Side-chain replacements in a minibinder for an ascorbate-specific EIIA component

A tyrosine on a surface loop marks the site examined here on the ascorbate-specific PTS system EIIA component from Bacillota. Around it lie a phenylalanine, an isoleucine and histidines, and the site extends onto a helical face bearing methionines and leucines. The starting binder was a 71-residue protein with four helices.

Target sequence: MISTALNASTIRLNVNAKNWEDAARKAGDLLLKNKSINEEYIESMVQSVHEFGPYIVIAPGIALFHARPESNVYEICLSMLTLQTPVEFGAGDKDPVDLIFALGAIDHDSHLQLMAGLMKVLQDNNLLESIRKAQSVEQVIKLINYKLEE

Starting binder: DRRRAGLVASMIILLLMHSPDMERLARRARREGRGSRAEFIRRIRRFVERRMRGLPPEIRRRAREMLSQLR

Modelled complex:
């Protein structure tokens, strides 16, 4: 569930990222530090964008990094950053991006469940604005948990 | 609404892009087409469009818009 995946160790606010690749690596590093993924998964996420373009910019201002897990994802995981200065992905009308997610799933069912939970959050523009304005990770966690309990 | 349709299309594309069938297609294309980027992208678009048949037209249209950003 995303309520357990997003916690104090997987959320960082007002992050300075030099560009989209730096944002990806910073979001992935939270999962690496938790030992949820290895470094190869981070590289796969970055190379996926180099190979296919910015298809992972899924809504205006929002990117969801992920890649095929292979043997590089050890548990369901999700990280989130808000960026101090939005970054360009080359995604046209969806640029610039200030809300970054990185996702790891070990199988198809867990992938779908995580995506479905995230969909509830991302469909709510008022919630997203509150998250962007939040002053602490604790506030973000409370906002998301309240939304998921509706 | 249009935002929801766009988000749904995005999620479906993400799931398809990371499917085993897409991995096989990408590996084959890398062996064959280092100098044929455009052909690689066309194969990906075809793969996704075939898998989205039967979905509502608005979702398919949004998916086409996203696929047009592949380079």
């Amino acid at each position: 569930m995303i309520s357990t995946a997003l916690n104090a160790s997987t959320i960082r606010l007002n992050v300075n990222a030099k560009n989209w690749e730096d944002a990806a690596r910073k979001a992935g590093d939270l999962l690496l530090k938790n030992k949820s993924i290895n470094e190869e998964y981070i590289e796969s996420m970055v190379q996926s964008v180099h190979e296919f373009g910015p298809y992972i910019v899924i809504a205006p201002g929002i990117a969801l990094f992920h890649a095929r897990p292979e043997s590089n994802v050890y548990e369901i995981c999700l990280s989130m950053l808000t960026l101090q200065t939005p970054v360009e992905f080359g995604a046209g009308d969806k640029d610039p991006v200030d809300l970054i997610f990185a996702l790891g799933a070990i199988d198809h069912d867990s992938h779908l469940q995580l995506m479905a939970g995230l969909m509830k959050v991302l469909q709510d523009n008022n919630l997203l604005e509150s998250i962007r304005k939040a002053q602490s990770v604790e506030q973000v966690i409370k906002l998301i948990n309240y939304k998921l309990e509706e | 609404d249009r935002r929801r349709a766009g988000l749904v299309a995005s999620m479906i594309i993400l799931l398809l892009m990371h499917s085993p069938d897409m991995e096989r297609l990408a590996r084959r294309a890398r062996r064959e087409g280092r100098g044929s980027r455009a052909e690689f992208i066309r194969r990906i678009r075809r793969f996704v469009e075939r898998r989205m048949r039967g979905l509502p037209p608005e979702i398919r249209r949004r998916a086409r818009e996203m696929l047009s950003q592949l380079r």

All structures and outcomes described here were computed predictions, not laboratory measurements. At the start, binder helix 1 ran across the site, with R3 beside target N125, L7 and M11 against target M119, and L14, M17 and H18 around the target's loop tyrosine, Y55. Helices 2 and 3 met target E51, F52 and R68. Each candidate was made from the best design so far and compared with it.

1. The double replacement F40Q/I44N was computed to be unfavorable. In helix 3, binder F40 and I44 had both rested against target F52. Q40 kept only the contact with target E51, and N44 scarcely reached F52. The polar amides probably covered this aromatic ring less well, although their separate effects were unknown.

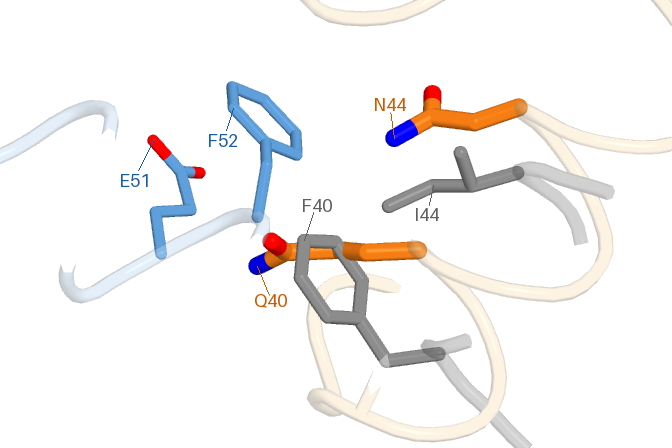
Binder F40Q/I44N beside target E51 and F52, with old side chains in gray, new ones in orange and target residues in blue. Dashes in these pictures mark polar contacts in a single prediction; the text goes by what most predictions agree on, which may be fewer bonds.

2. L15N/S19W brought a large predicted loss. Binder L15, in helix 1, had lain against target H111 and L112, while S19 in the following loop had only grazed target R68. The candidate could not be placed reliably on the target. Either the loss of a nonpolar contact or crowding by the tryptophan could have been responsible.

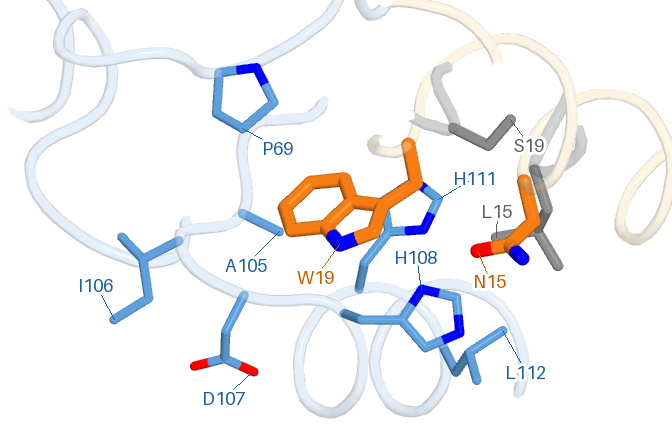
Binder L15N/S19W, shown with target residues including P69, H108, H111 and L112.

3. M66H was far superior by the score and was carried forward. The methionine, in helix 4, had made only marginal contact with target Y55 and K94. The histidine settled against Y55 and hydrogen-bonded to its backbone and to K94, while binder Q69 and R71 gained contact with target P54. A ring able both to pack and to hydrogen-bond apparently suited this partly polar surface.

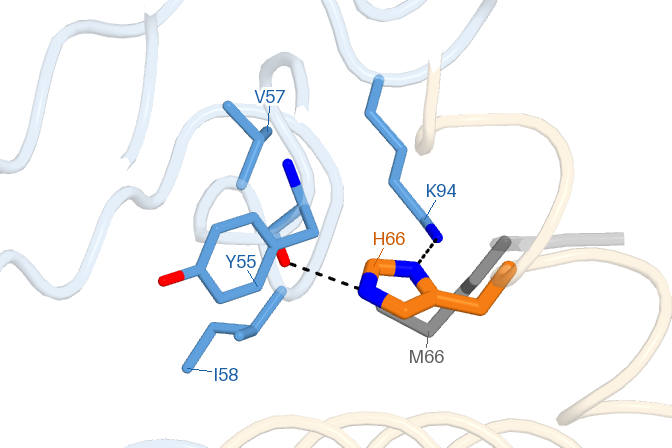
Binder M66H with target Y55, V57, I58 and K94.

4. R37S was predicted to be harmful. From helix 3, the arginine had hydrogen-bonded to the backbone of target H50 and E51, whereas serine made no lasting contact. Elsewhere, binder E23 lost its salt bridge to target R68, and binder R30 came close to that same positive charge. These wider shifts may have mattered as much as the missing backbone bonds.

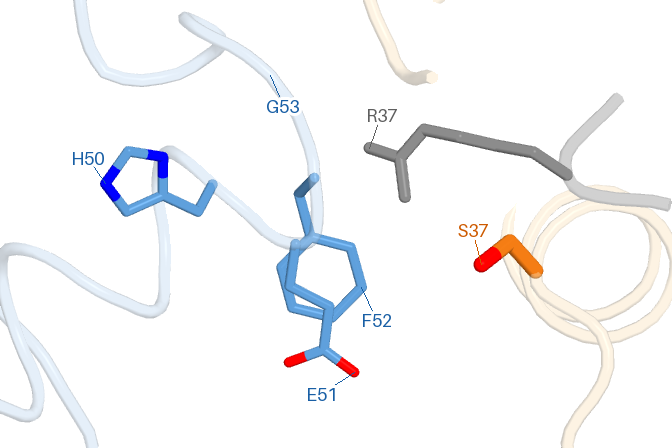
Binder R37S next to target H50, E51, F52 and G53.

5. The candidate R4Q/Q69W was far inferior by the score. In helix 1, Q4 largely gave up the arginine's contact with target Q123. In helix 4, W69 still met target P54 and A91 and added K94, but lacked the glutamine's hydrogen bond to the A91 backbone. Binder V8 and L70 also lost contact with target M119 and Y55, respectively, suggesting a broader disturbance that could not be assigned to either replacement alone.

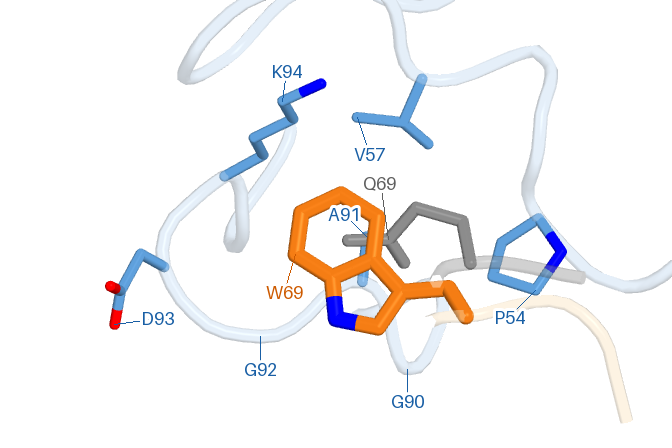
Binder Q69W among target P54, G90, A91 and K94.

6. M17H was computed to be strongly unfavorable. Near the end of helix 1, the methionine had contacted the rings of target F52 and Y55, and with histidine no dependable binding arrangement emerged. This aromatic surface probably accommodated a flexible, nonpolar chain better than a rigid, polar ring.

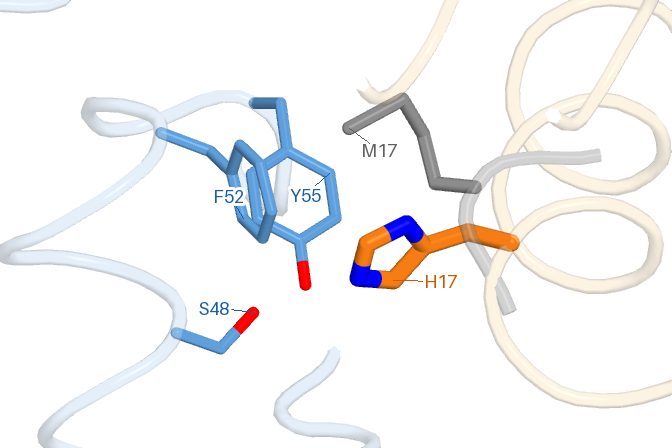
Binder M17H with target S48, F52 and Y55.

7. L14Y produced a large predicted loss. The leucine, in helix 1, had nestled among target Y55, I56, I58, L64, H66 and M115. Tyrosine kept most of these neighbors and hydrogen-bonded to the backbone of target L64, F65 and H66, but lost Y55. Binder V8, H18 and Q69 also lost contacts, so the larger ring may have unseated the binder despite its new bonds.

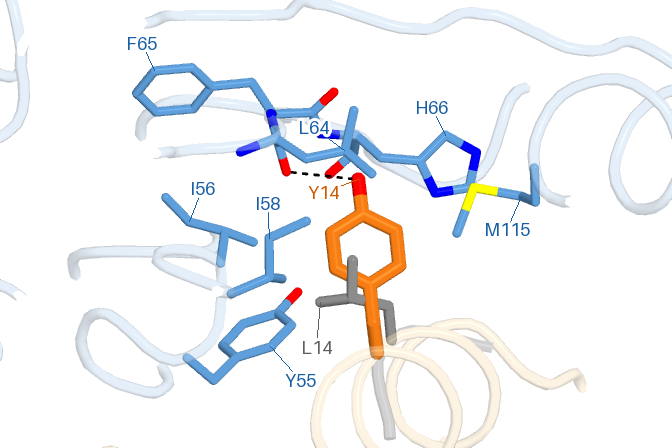
Binder L14Y surrounded by target Y55, I58, L64, H66 and M115.

8. R3Y/H18D gave a predicted gain, and both helix 1 replacements were retained. Y3 preserved the arginine's hydrogen bond to the backbone of target L122, dropped the one to N125, and spread over target A59, P60, Q123 and N125. D18 kept a hydrogen bond to target H66 and exchanged target Y55 for H111 as another partner. Broader aromatic packing and a carboxylate between histidines were both plausible contributors.

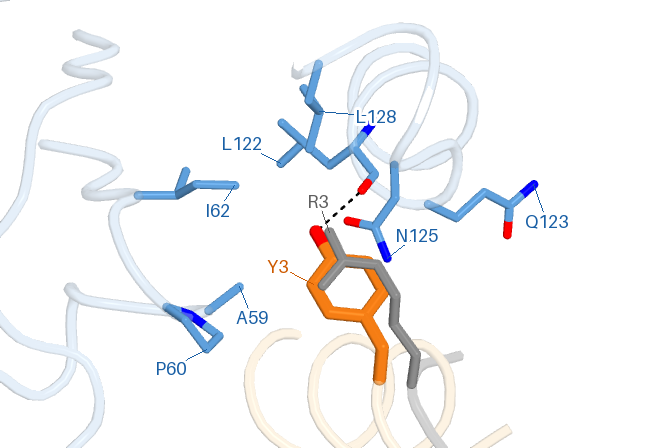
Binder R3Y near target A59, P60, L122, Q123 and N125.

9. S10R/R37N was predicted to be very harmful. In helix 1, R10 maintained the serine's packing and backbone hydrogen bond with target I58, but also pressed against target K94, where like charges may have repelled. N37 lacked the arginine's bonds to the target backbone at H50 and E51. Hydrogen bonds from binder H66 to target K94 and from binder D18 to target H111 disappeared too, leaving several possible causes.

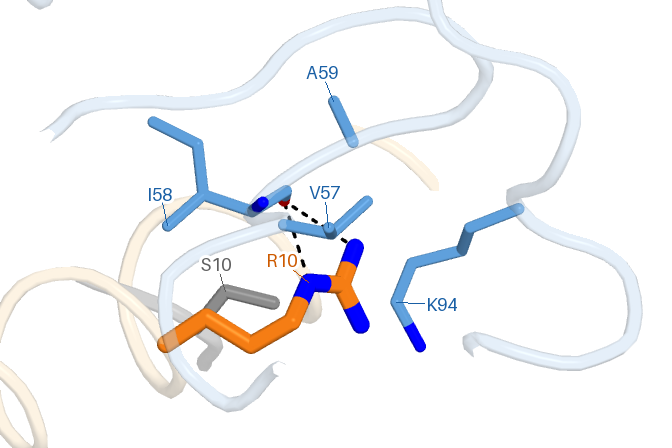
Binder S10R alongside target V57, I58, A59 and K94.

10. G33A/R37H was computed to be favorable and became the best design so far. Position 33, in helix 2, had no persistent target contact before or after, and H37 merely brushed target E51, without the arginine's backbone bonds. The direct contacts therefore did not explain the gain. Alanine may have stabilized its helix, and new packing appeared between binder D18 and target H111 and between binder I41 and target F52, but neither replacement could be credited alone.

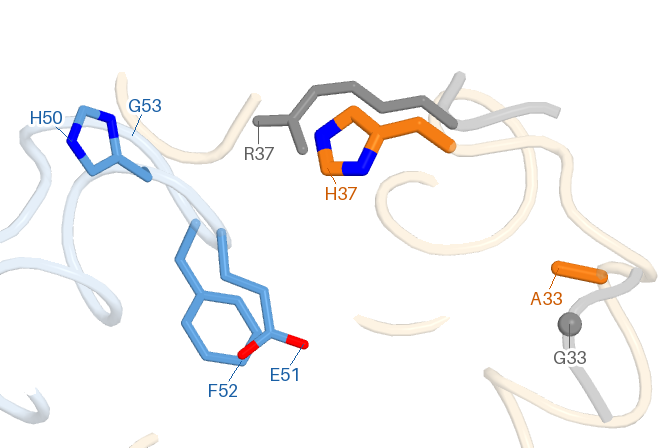
Binder G33A/R37H, shown with target H50, E51, F52 and G53.

11. With R4K/L70E, the design was far inferior by the score. Lysine, like arginine, hardly reached target Q123. Binder L70, in the terminal loop, had leaned on target Y55, whereas glutamate only skimmed target G90, and binder Q69 lost Y55 as well. Uncovering the tyrosine seemed the likelier cause, though it was not tested separately.

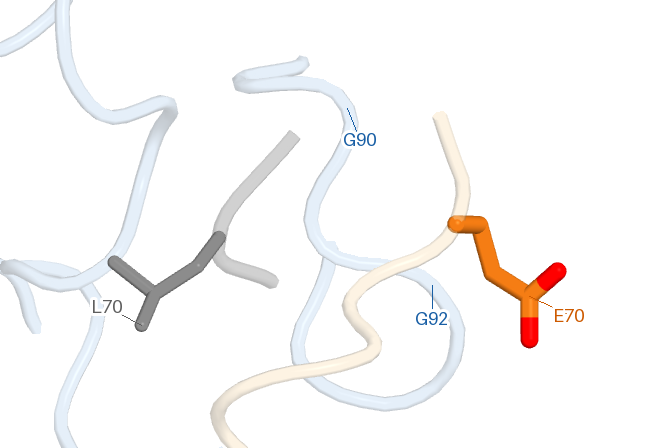
Binder L70E near target G90 and G92, with the old binder superimposed on the new pose.

12. E23T/I41T resulted in a predicted loss. In helix 2, T23 still touched target R68 but offered a neutral hydrogen bond in place of the glutamate's salt bridge. In helix 3, T41 no longer reached target F52. The missing charge pair, the reduced nonpolar cover, or both could have accounted for the result.

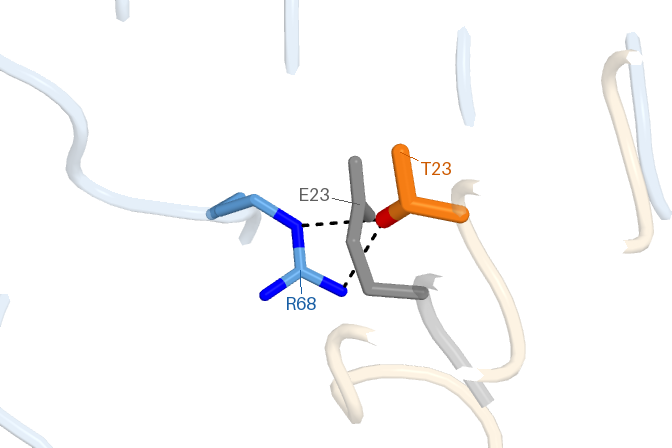
Binder E23T beside target R68.

13. Y3V was computed to be unfavorable. Valine made only slight contact with target N125, giving up the tyrosine's packing over target A59, P60 and Q123 and its bond to the L122 backbone. The short, branched side chain apparently could not span the distance from the start of helix 1.

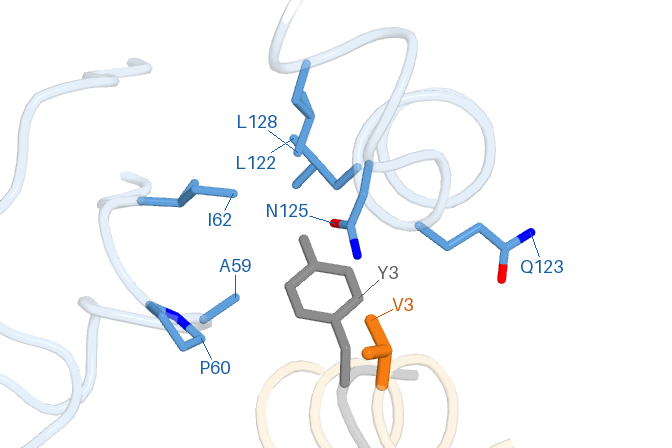
Binder Y3V with target A59, P60, L122, Q123 and N125.

14. S10K was inferior by the score. Lysine retained the serine's contacts with target I58 but placed a positive charge near target K94. Some contacts formed elsewhere, while binder Y3 lost target P60 and binder L7 lost target I58. Together with the earlier arginine, this suggested that a long cationic chain fitted position 10 poorly.

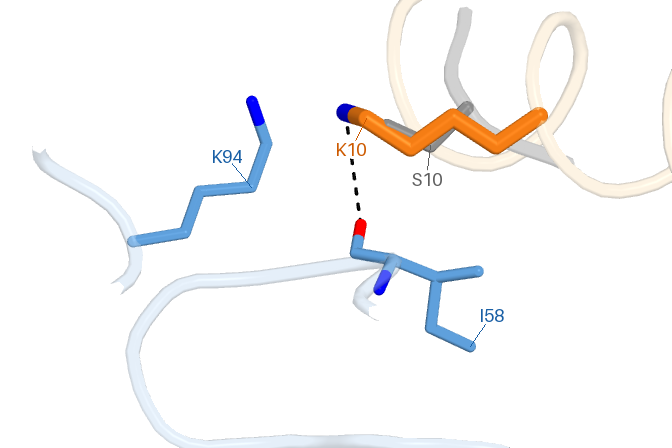
Binder S10K next to target I58 and K94.

15. L7I/I41R carried a large predicted loss. In helix 1, the leucine had contacted target I58, M119, L122 and Q123, whereas isoleucine met only A59 and M119. R41 did not maintain the contact with target F52, and the hydrogen bonds of binder Q69 rearranged. Branching nearer the backbone may have spoiled the fit at position 7, but the charge introduced at position 41 could also have contributed.

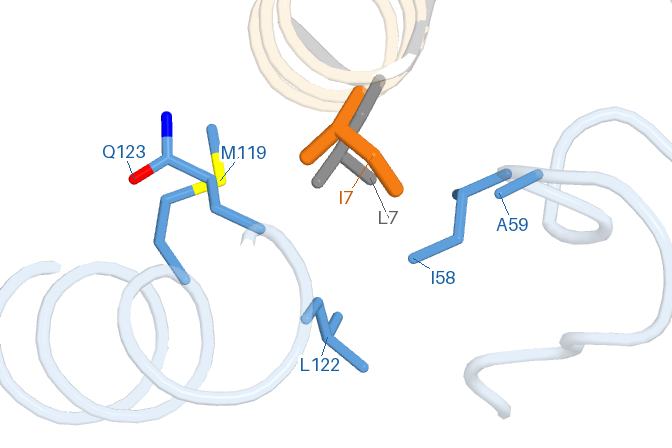
Binder L7I among target I58, A59, M119, L122 and Q123.

16. L7E was predicted to be severely harmful. The leucine had occupied a largely nonpolar patch formed by target I58, M119 and L122, and with glutamate the binder's position became uncertain. The cost of burying a carboxylate there was the probable reason.

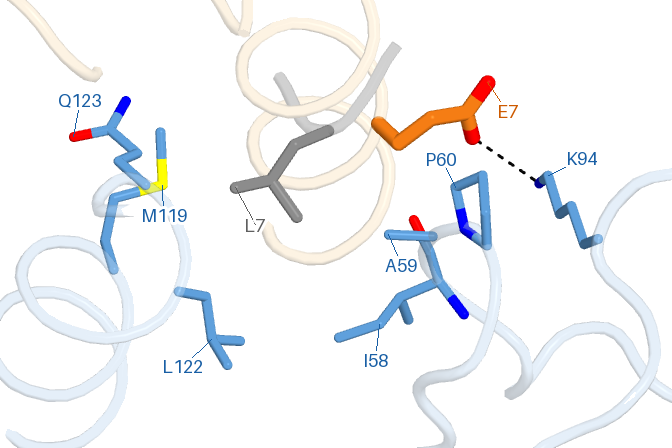
Binder L7E, shown with target residues including I58, M119, L122 and Q123.

17. Y3L/F40R was computed to be unfavorable. Like valine before it, L3 only grazed target N125 and lacked the bond to the L122 backbone. R40 lost target F52 and scarcely met target E51, forming no salt bridge despite their opposite charges. Each replacement removed an aromatic contact, and either could have contributed.

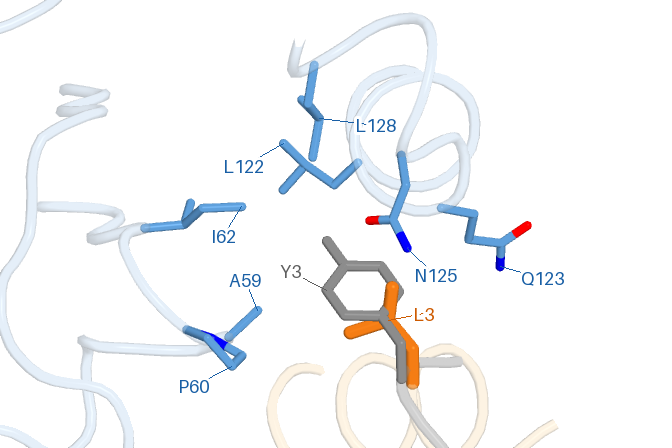
Binder Y3L near target A59, P60, L122 and N125.

18. D18H/H66I was far inferior by the score. The restored H18 hydrogen-bonded to target Y55 and the R68 backbone, but lacked the aspartate's bonds to target H66 and H111. Binder I66 lost the histidine's packing and hydrogen bonds with target Y55 and K94. The result agreed with the earlier benefit of histidine at binder position 66, without separating the two effects.

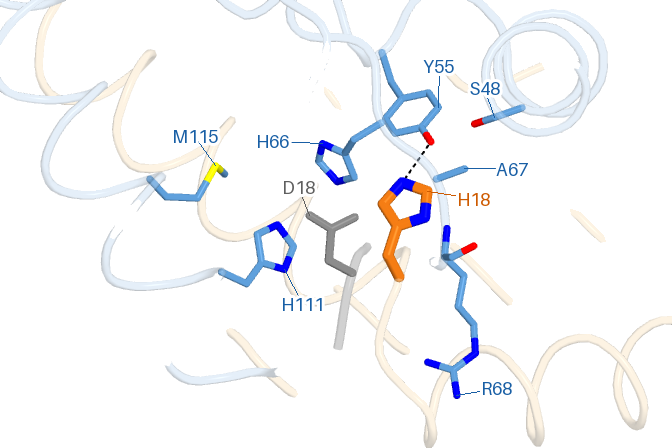
Binder D18H with target Y55, H66, A67, R68 and H111.

19. L7F was predicted to be harmless but brought no clear gain, and it was not retained. Phenylalanine met the same target residues as leucine: I58, M119, L122 and Q123. Further along helix 1, binder M11, L14 and L15 lost contact with target M115, Y55 and L112, respectively. The patch seemed to accept a larger nonpolar group with some adjustment of the helix.

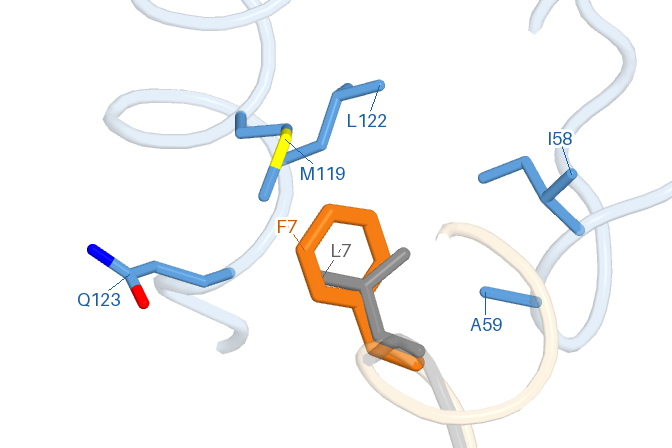
Binder L7F among target I58, A59, M119, L122 and Q123.

The best design overall was candidate 10, which carried R3Y/H18D/G33A/R37H/M66H relative to the starting binder. It was far superior to the start by the score, and its interface was predicted with confidence.

Final binder: DRYRAGLVASMIILLLMDSPDMERLARRARREARGSHAEFIRRIRRFVERRMRGLPPEIRRRAREHLSQLR

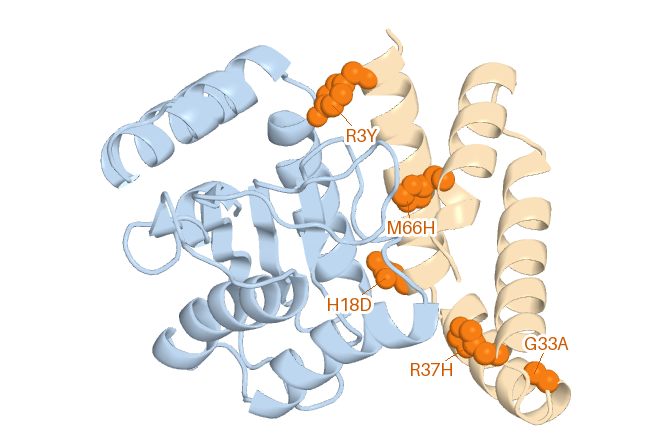
The whole final complex, with the target in pale blue, the binder in pale orange and side chains that differ from the start as orange spheres.

Taken together, the predictions favored a nonpolar face on helix 1, formed by binder L7, M11, L14, L15 and M17 and extending from target F52 and Y55 across I58 to L112, M115 and M119. Position 7 accepted leucine or phenylalanine, while leucine was preferred to tyrosine at 14 and methionine to histidine at 17. Binder F40, I41 and I44 covered target F52, and binder L70 covered target Y55. Polar residues at those positions appeared only in unfavorable candidates, although always in paired replacements.

Around this core, the predictions favored specific polar partners. The clearest was histidine at binder position 66, which linked the target's Y55 backbone and K94. Tyrosine at 3 combined broad packing with a bond to the target's L122 backbone, and a small serine suited position 10. With less direct support, aspartate at 18 engaged target H66 and H111, glutamate at 23 paired with target R68, and glutamine at 69 bonded to the target's A91 backbone. Alanine at 33 and histidine at 37 were favored as a pair, whereas serine at 37 was not. The main features to avoid for predicted binding were a negative charge at position 7, long positive side chains at 10 beside target K94, aliphatic residues in place of tyrosine at 3, and the loss of nonpolar cover over target F52 and Y55.